The target is LYR motif-containing protein 2, from Mycena.

Target sequence: MVLTLRHFILKQQVFNLYRYAIRNTRAIHDPLTRKETIMWIRAEFERNRHLTDLALIEDKLKMGRRELKQVLPTASSSSHSH

Starting antibody Fv, numbered sequentially along each chain: VH: QVQLQESGPGLVKPSETLSLTCTVSGGSSSSRFYYWGWIRQPPGKGLEWIGSIHYSGFLYYNPSLKSRVTISVDTSKNQFSLKMNSMTAADTAVYYCAREEYSLDKRTGTLNDLSIAYWGQGTLVTVSS VL: QSALTQPPSVSGAPGQRVAISCTGSSAKIGEGTHVHWYQQLPRTAPKLLIYGNSNRPSGVPDRFSGSQSGTSASLVITGLQPEDEADYFCQSRDRSSGYMVFGTGTKVTVL

Computed backbone of the complex, before any changes:
């Protein structure tokens, strides 16, 4: 299989999404829930890191961004206590 | 405890659409961490994965069935569904619904890839004129 | 797409050891892959027997063990019992496509 510039760009976007998701687990206050969420995110990253179909990778990125809004509490509520 | 139950017609005419629903009860309060799958088994034969869906709508399909299959989830009802178009006699099988989950490997501290600890009872679907 | 390969049948007398192989391409079985095993008693749904190559769920006897090496996985039953007569399926995921793959199935006969 031949990797293209687009494959490289999409793989970087997947990795950046993973980092962002892990970083945002700081907003989860319950330690057990936070640990389970981190483990889920890592497992999903590992499941998807070897995919080769560009359309599938793009669809996973779109759904992953949407899923993060549903799973992670927003950090903005804790910053309001400033 | 988690239970899965398939429901739908046991008999489908050739060329028609199969429609099955899996109802999830008990146990888990969170559908966010699971994939929901359909597997079938022709009588006396092996297991064939049909497809899996996450509550967010993301899907994986068996490529040999992809053109005929629609899987959907209704998180408000704890249900997920299978529709399979253009049924033929070759599609006669027991259809199972399944909950797929990552399991902790205590030796490594990481999750193992998705496995199926919870299966429905299975429902026989016969395709016959 | 293609199934994992298992022998169609194996047999043994009570108390003996039997082994079931499961082979596939390197995308399906290899470094970093996880192979699961299911037991299916007659006219019942499959039951998870081994997950993540070698882990036993609660309630599975320690006479069942699993391993993975190279592009092959193995399920071993020691101390074979009459109730072990069943069909056994391996399962993995094709890493390049993300889809689930089952093995062809092995019937274990207790003589």
């Amino acid at each position: 299989m031949v990797l293209t510039l687009r494959h490289f760009i999409l793989k970087q976007q997947v990795f950046n999404l993973y980092r962002y998701a892990i970083r945002n687990t700081r907003a989860i206050h319950d330690p057990l829930t936070r640990k389970e969420t981190i483990m889920w995110i890592r497992a999903e990253f590992e499941r998807n890191r070897h995919l080769t179909d560009l359309a599938l990778i793009e669809d996973k990125l779109k759904m992953g961004r949407r899923e993060l809004k549903q799973v992670l509490p927003t950090a903005s509520s804790s910053s309001h206590s400033h | 405890q988690v239970q899965l139950q398939e429901s739908g017609p046991g008999l489908v005419k050739p060329s028609e659409t199969l429609s099955l629903t899996c109802t999830v009860s008990g146990g888990s309060s969170s559908s966010r961490f699971y994939y929901w799958g359909w597997i079938r088994q022709p009588p006396g034969k092996g297991l064939e994965w049909i497809g899996s869906i996450h509550y967010s709508g993301f899907l994986y399909y068996n490529p040999s069935l992809k053109s005929r299959v629609t899987i959907s989830v209704d998180t408000s009802k704890n249900q997920f569904s299978l529709k399979m178009n253009s049924m033929t006699a070759a599609d006669t099988a027991v259809y199972y619904c399944a909950r797929e989950e990552y399991s902790l490997d205590k030796r490594t501290g990481t999750l193992n890839d998705l496995s199926i600890a919870y299966w429905g009872q299975g429902t026989l679907v016969t395709v016959s004129s | 797409q293609s199934a994992l390969t298992q022998p169609p049948s194996v047999s043994g007398a009570p108390g003996q050891r039997v082994a079931i192989s499961c082979t596939g391409s390197s995308a399906k079985i290899g470094e970093g892959t996880h192979v699961h095993w299911y037991q299916q008693l007659p006219r019942t749904a499959p039951k998870l027997l081994i997950y993540g190559n070698s882990n036993r769920p609660s309630g599975v006897p320690d006479r069942f063990s699993g391993s993975q090496s190279g592009t092959s996985a193995s399920l071993v039953i020691t101390g074979l019992q009459p109730e072990d007569e069943a069909d056994y399926f391996c399962q993995s995921r094709d890493r390049s496509s993300g889809y689930m793959v089952f093995g062809t199935g092995t019937k274990v006969t207790v003589l």

All structures and outcomes described here are a model's predictions, plausible but untested by experiment.

What happens with the replacements VH Y55N + VL S96R? Predicted affinity stays about the same, and the starting design remains the current lead. VH N55 gives up the tyrosine's faint contact with target E67 and Q70. VL R96 adds packing on target T52 and keeps the hydrogen bond between their backbones, which needs no particular side chain.

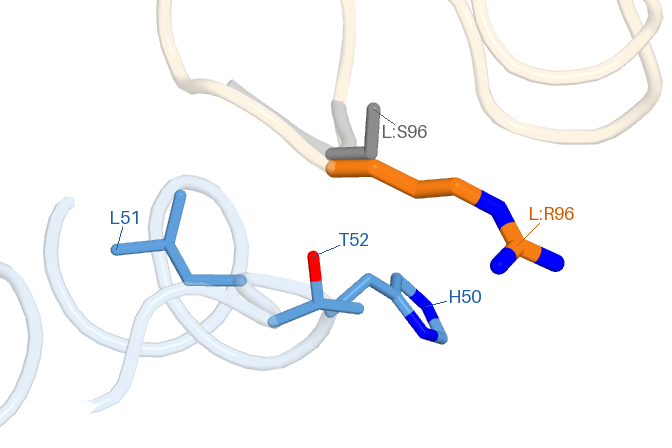
VL S96R beside target H50, L51 and T52, with the old side chain gray, the new one orange and target residues blue. In every panel, a dashed line is a polar contact in that particular model; some don't hold up in repeat predictions, and the text doesn't count them.

How does VH L59T + T110S fare? It ranks better and becomes the current lead. Neither new residue holds a steady contact with the target. VH D113 gains a salt bridge to target R47 and VH H54 leaves target W40, but both also happen in the previous step, so the contacts do not explain the gain.

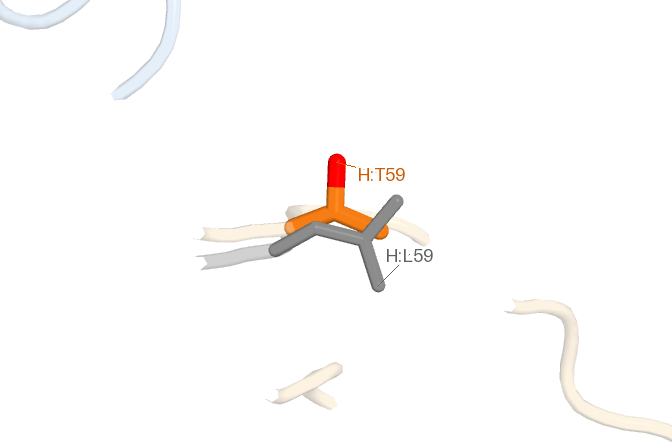
VH L59T, with no target residue near enough to be drawn.

What about VH H54R + D113Y? The modelled interaction gets weaker, and the pair is dropped. In CDR-H2, VH R54 forms salt bridges with target E44 and E67. However, VH Y113 loses the aspartate's bridge to target R47, and VH Y60 lets go of target R47 and N48. These losses may outweigh the new charge pairs.

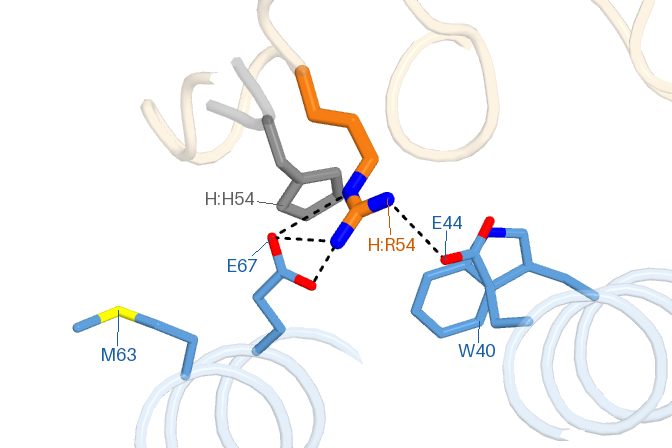
VH H54R among target W40, E44, M63 and E67.

What do larger rings do, in VH H54W + F58Y? The ranking hardly moves, so the current lead stays. VH W54 spreads over target W40, E67, Q70 and V71. VH Y58 keeps target M63 but loses L56, D59 and K60, so gains and losses may cancel.

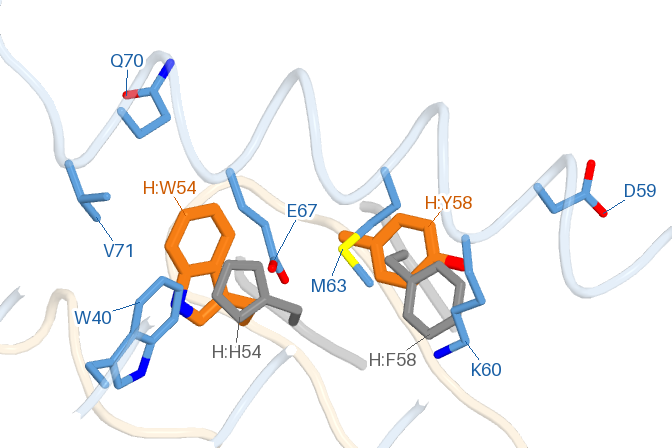
VH H54W + F58Y with target W40, K60, M63, E67 and their neighbors.

Where does VH H54R + S56T land? It comes out ahead in the prediction and is carried forward. In a shifted pose, VH R54 lies against target W40 and pairs its charge with E67. VH T56 hydrogen-bonds to target E67 and packs against it and Q70, where serine only grazed the helix. Since the same arginine fares differently with VH D113Y, its companion evidently matters.

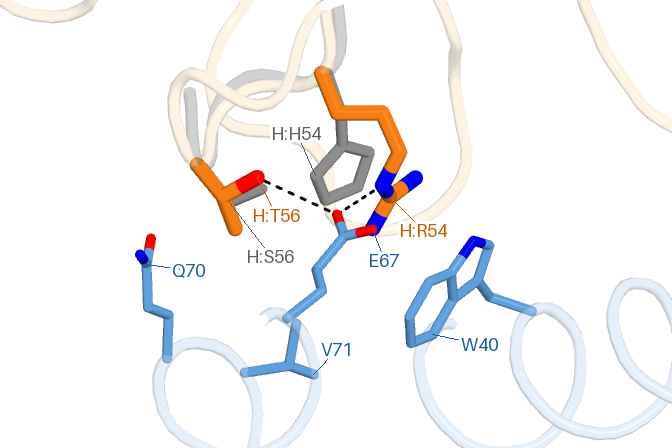
VH H54R + S56T near target W40, E67 and Q70, with the old binder laid onto the new pose.

What follows from VH R32L + G109D? Predicted affinity increases, giving a new current lead. The pose moves again. In CDR-H1, VH L32 trades the arginine's packing on target T33 and E36 for W40 and V71, a nonpolar patch suited to leucine, and its backbone hydrogen-bonds to W40. In CDR-H3, VH D109 forms a salt bridge with target K35, which glycine cannot do. Either replacement could be responsible.

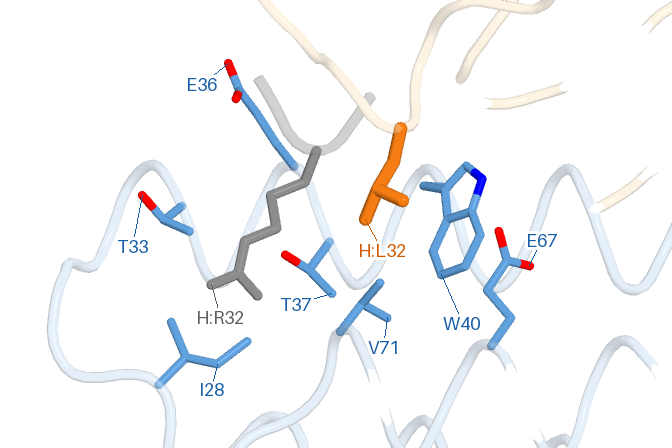
VH R32L among target T33, E36, W40 and V71.

How does the design respond to VH Y102F + VH L111F + VL R93T? It ranks worse, and none is kept. Lacking the hydroxyl, VH F102 loses the hydrogen bond to target E44, and it also leaves W40. The short VL T93 scarcely reaches target R47. The pose shifts, and new contacts from VH F111 to target R42 and E46 apparently fail to compensate.

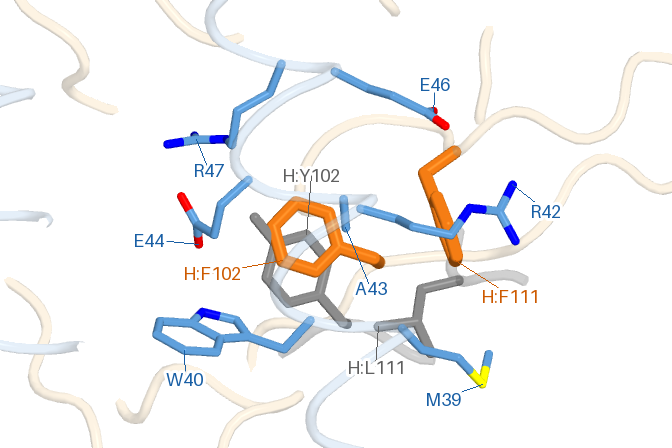
VH Y102F + L111F along the target stretch from M39 to R47.

And VH R54A + VL G98E? This step comes out far behind in the prediction and is discarded. VL E98 gains a salt bridge to target K60 but loses the glycine's backbone bond to target R47. Alanine at VH 54 removes the packing on target W40 and the bridges to E44 and E67, probably the greater cost.

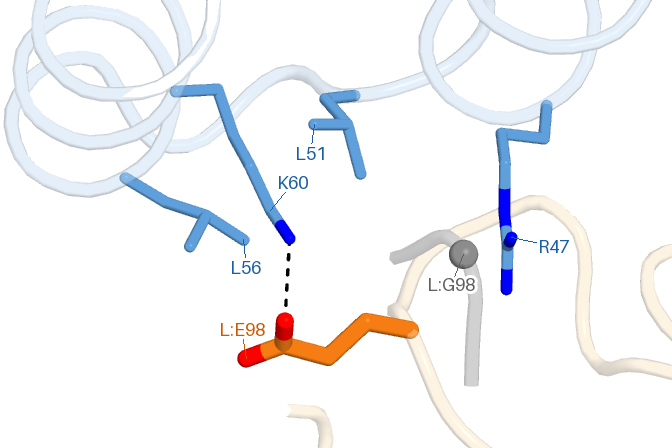
VL G98E with target R47, L51, L56 and K60.

What comes of VL R93Y + S96I + M100E, all in CDR-L3? The modelled interaction gets stronger, and all three join the current lead. VL Y93 removes a positive charge beside target R47 and hydrogen-bonds to its backbone. VL E100 and VH D113 both gain salt bridges to that arginine, while VL I96 packs against target H50 and T52. Better charge matching plausibly contributes, though no replacement is tested alone.

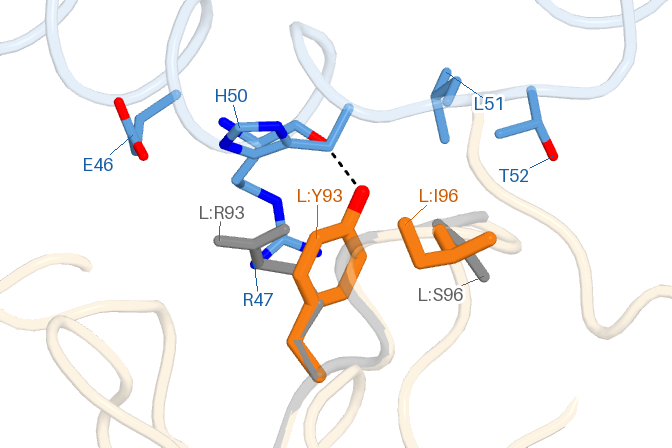
VL R93Y + S96I near target R47, H50 and T52.

Does VH L32N + D113T change the picture? Predicted affinity decreases, so the current lead stands. The polar VH N32 holds on to target W40 but loses V71. Neutral VH T113 gives up both the packing and the salt bridge with target R47. Either loss could account for the decline.

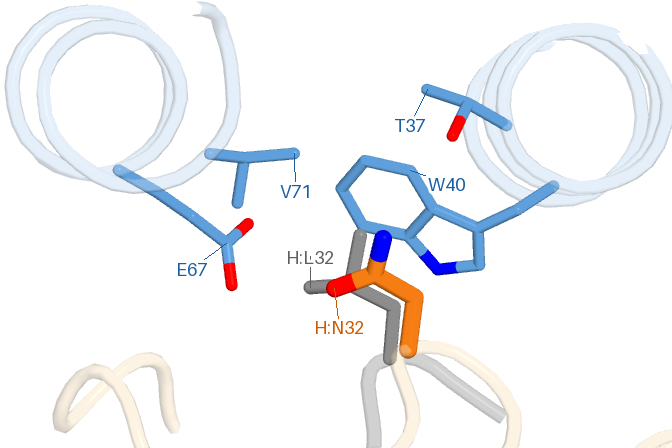
VH L32N beside target T37, W40, E67 and V71.

What if histidine returns, in VH S29I + R54H? The pair ranks better and is adopted. VH I29 has no lasting target contact. VH H54 stays against target W40 and exchanges the arginine's salt bridges for a hydrogen bond to target E67, while VH Y60 gains packing on target R47 and N48. The cause is unclear, but position 54 apparently needs no salt bridge here.

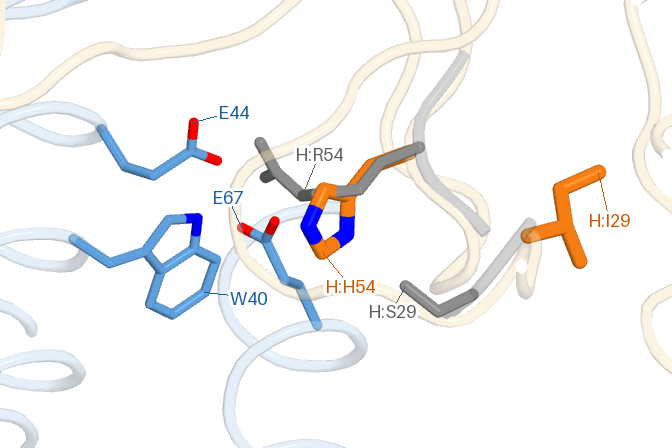
VH S29I + R54H with target W40, E44 and E67.

How do VH F33H + F58L affect the prediction? The modelled interaction gets much weaker, and both phenylalanines stay. VH H33 keeps target E36 but loses W40. VH L58 touches only target M63, whereas the ring also covered K60, G64 and E67. Broad nonpolar rings seem to suit these helical surfaces.

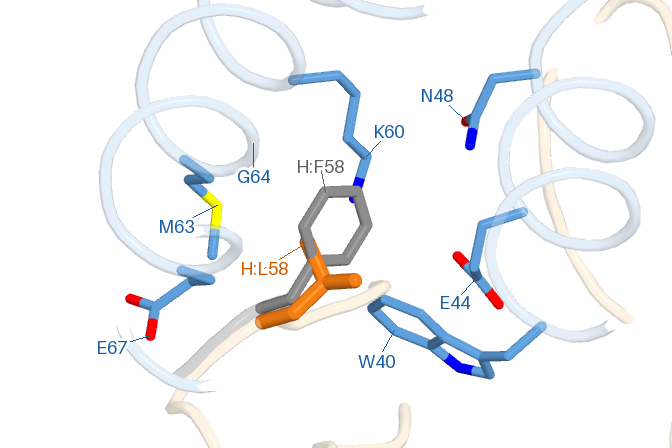
VH F58L facing target K60, M63, G64 and E67.

What is the effect of VH L32D + VH T56S + VL E100P? The variant ranks far worse and is set aside. The model cannot place it reliably, so only the old contacts offer clues. Aspartate would put a charge against target W40 and V71, serine has less bulk to offer E67 and Q70, and proline cannot form the salt bridge to R47.

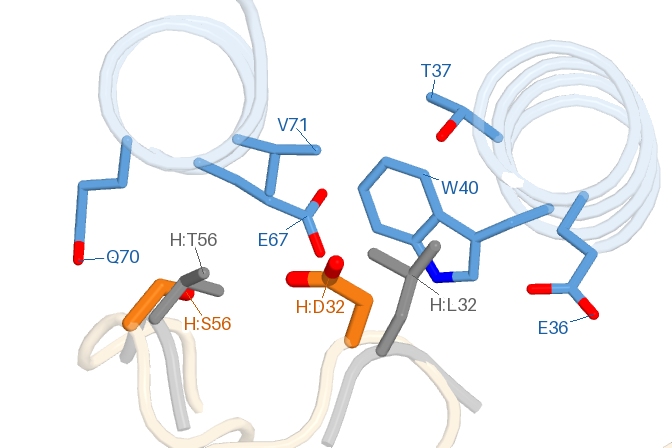
VH L32D + T56S near target W40, E67, Q70 and V71, with the variant laid onto the earlier design's pose.

Where does VH H54L + F58H leave things? Predicted affinity decreases sharply, and the current lead is unchanged. VH L54 loses target W40 and cannot hydrogen-bond to E67 through its side chain. VH H58 gains a hydrogen bond to target K60 but no longer covers G64 or E67. With VH T56 also losing contacts, CDR-H2 appears to fit this helix less closely.

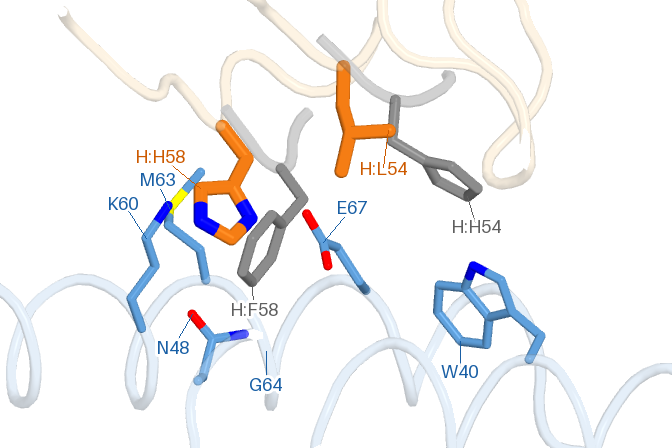
VH H54L + F58H among target W40, K60, M63, G64 and E67.

What does VH T56P + L111V bring? It comes out far behind in the prediction and is not kept. In a shifted pose, VH P56 only brushes target Q70 and V71, and the backbone bond to Q70 disappears, perhaps because proline constrains the loop. The shorter VH V111 keeps target A43 but trades M39 for E46.

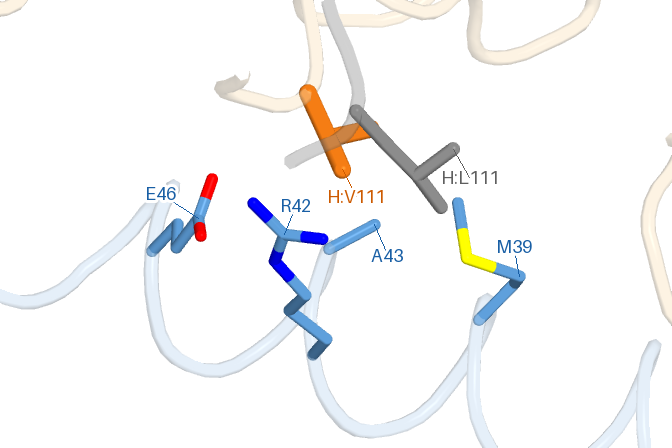
VH L111V near target M39, R42, A43 and E46, with the old binder laid onto the new pose.

The best design overall is the current lead left by VH S29I + R54H, which ranks far better than the start and has a confidently predicted interface. It carries VH S29I + R32L + S56T + L59T + G109D + T110S and VL R93Y + S96I + M100E, with the original histidine back at VH 54.

Final sequence: VH: QVQLQESGPGLVKPSETLSLTCTVSGGSISSLFYYWGWIRQPPGKGLEWIGSIHYTGFTYYNPSLKSRVTISVDTSKNQFSLKMNSMTAADTAVYYCAREEYSLDKRTDSLNDLSIAYWGQGTLVTVSS VL: QSALTQPPSVSGAPGQRVAISCTGSSAKIGEGTHVHWYQQLPRTAPKLLIYGNSNRPSGVPDRFSGSQSGTSASLVITGLQPEDEADYFCQSYDRISGYEVFGTGTKVTVL

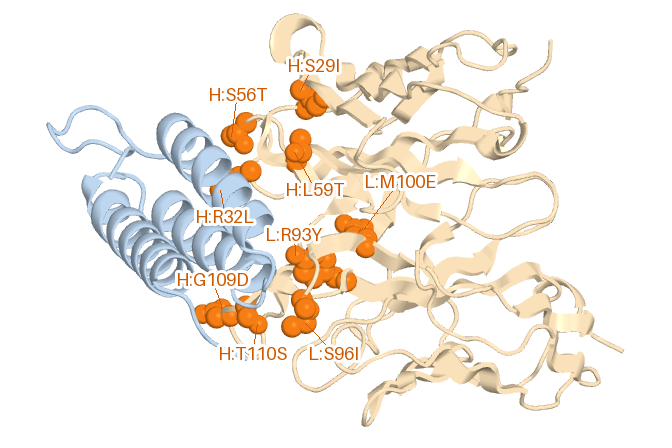
The whole final complex, with the target pale blue, the binder pale orange and side chains that differ from the start as orange spheres.

What, then, does this target want? Because replacements come in groups, each position's role is an inference. The predictions favor nonpolar and aromatic cover for target W40 from VH L32, F33 and Y102, with the tyrosines VH Y35 and Y102 hydrogen-bonding to target E44. Along the target helix from K60 to Q70, they favor phenylalanine at VH 58, threonine at VH 56, and histidine or arginine at VH 54, reaching both target W40 and E67.

They also favor acids opposite the target's positive charges: VH D113 and VL E100 at R47, beside an uncharged VL Y93, and VH D109 at K35. Aliphatic side chains complete the interface, VH L111 on target M39 and A43, and VL I96 on target H50 and T52. The predictions disfavor combinations that put a polar residue at VH 32, alanine or leucine at VH 54, or proline at VH 56 or VL 100, as well as those that reduce the aromatic packing or remove an acid beside target R47.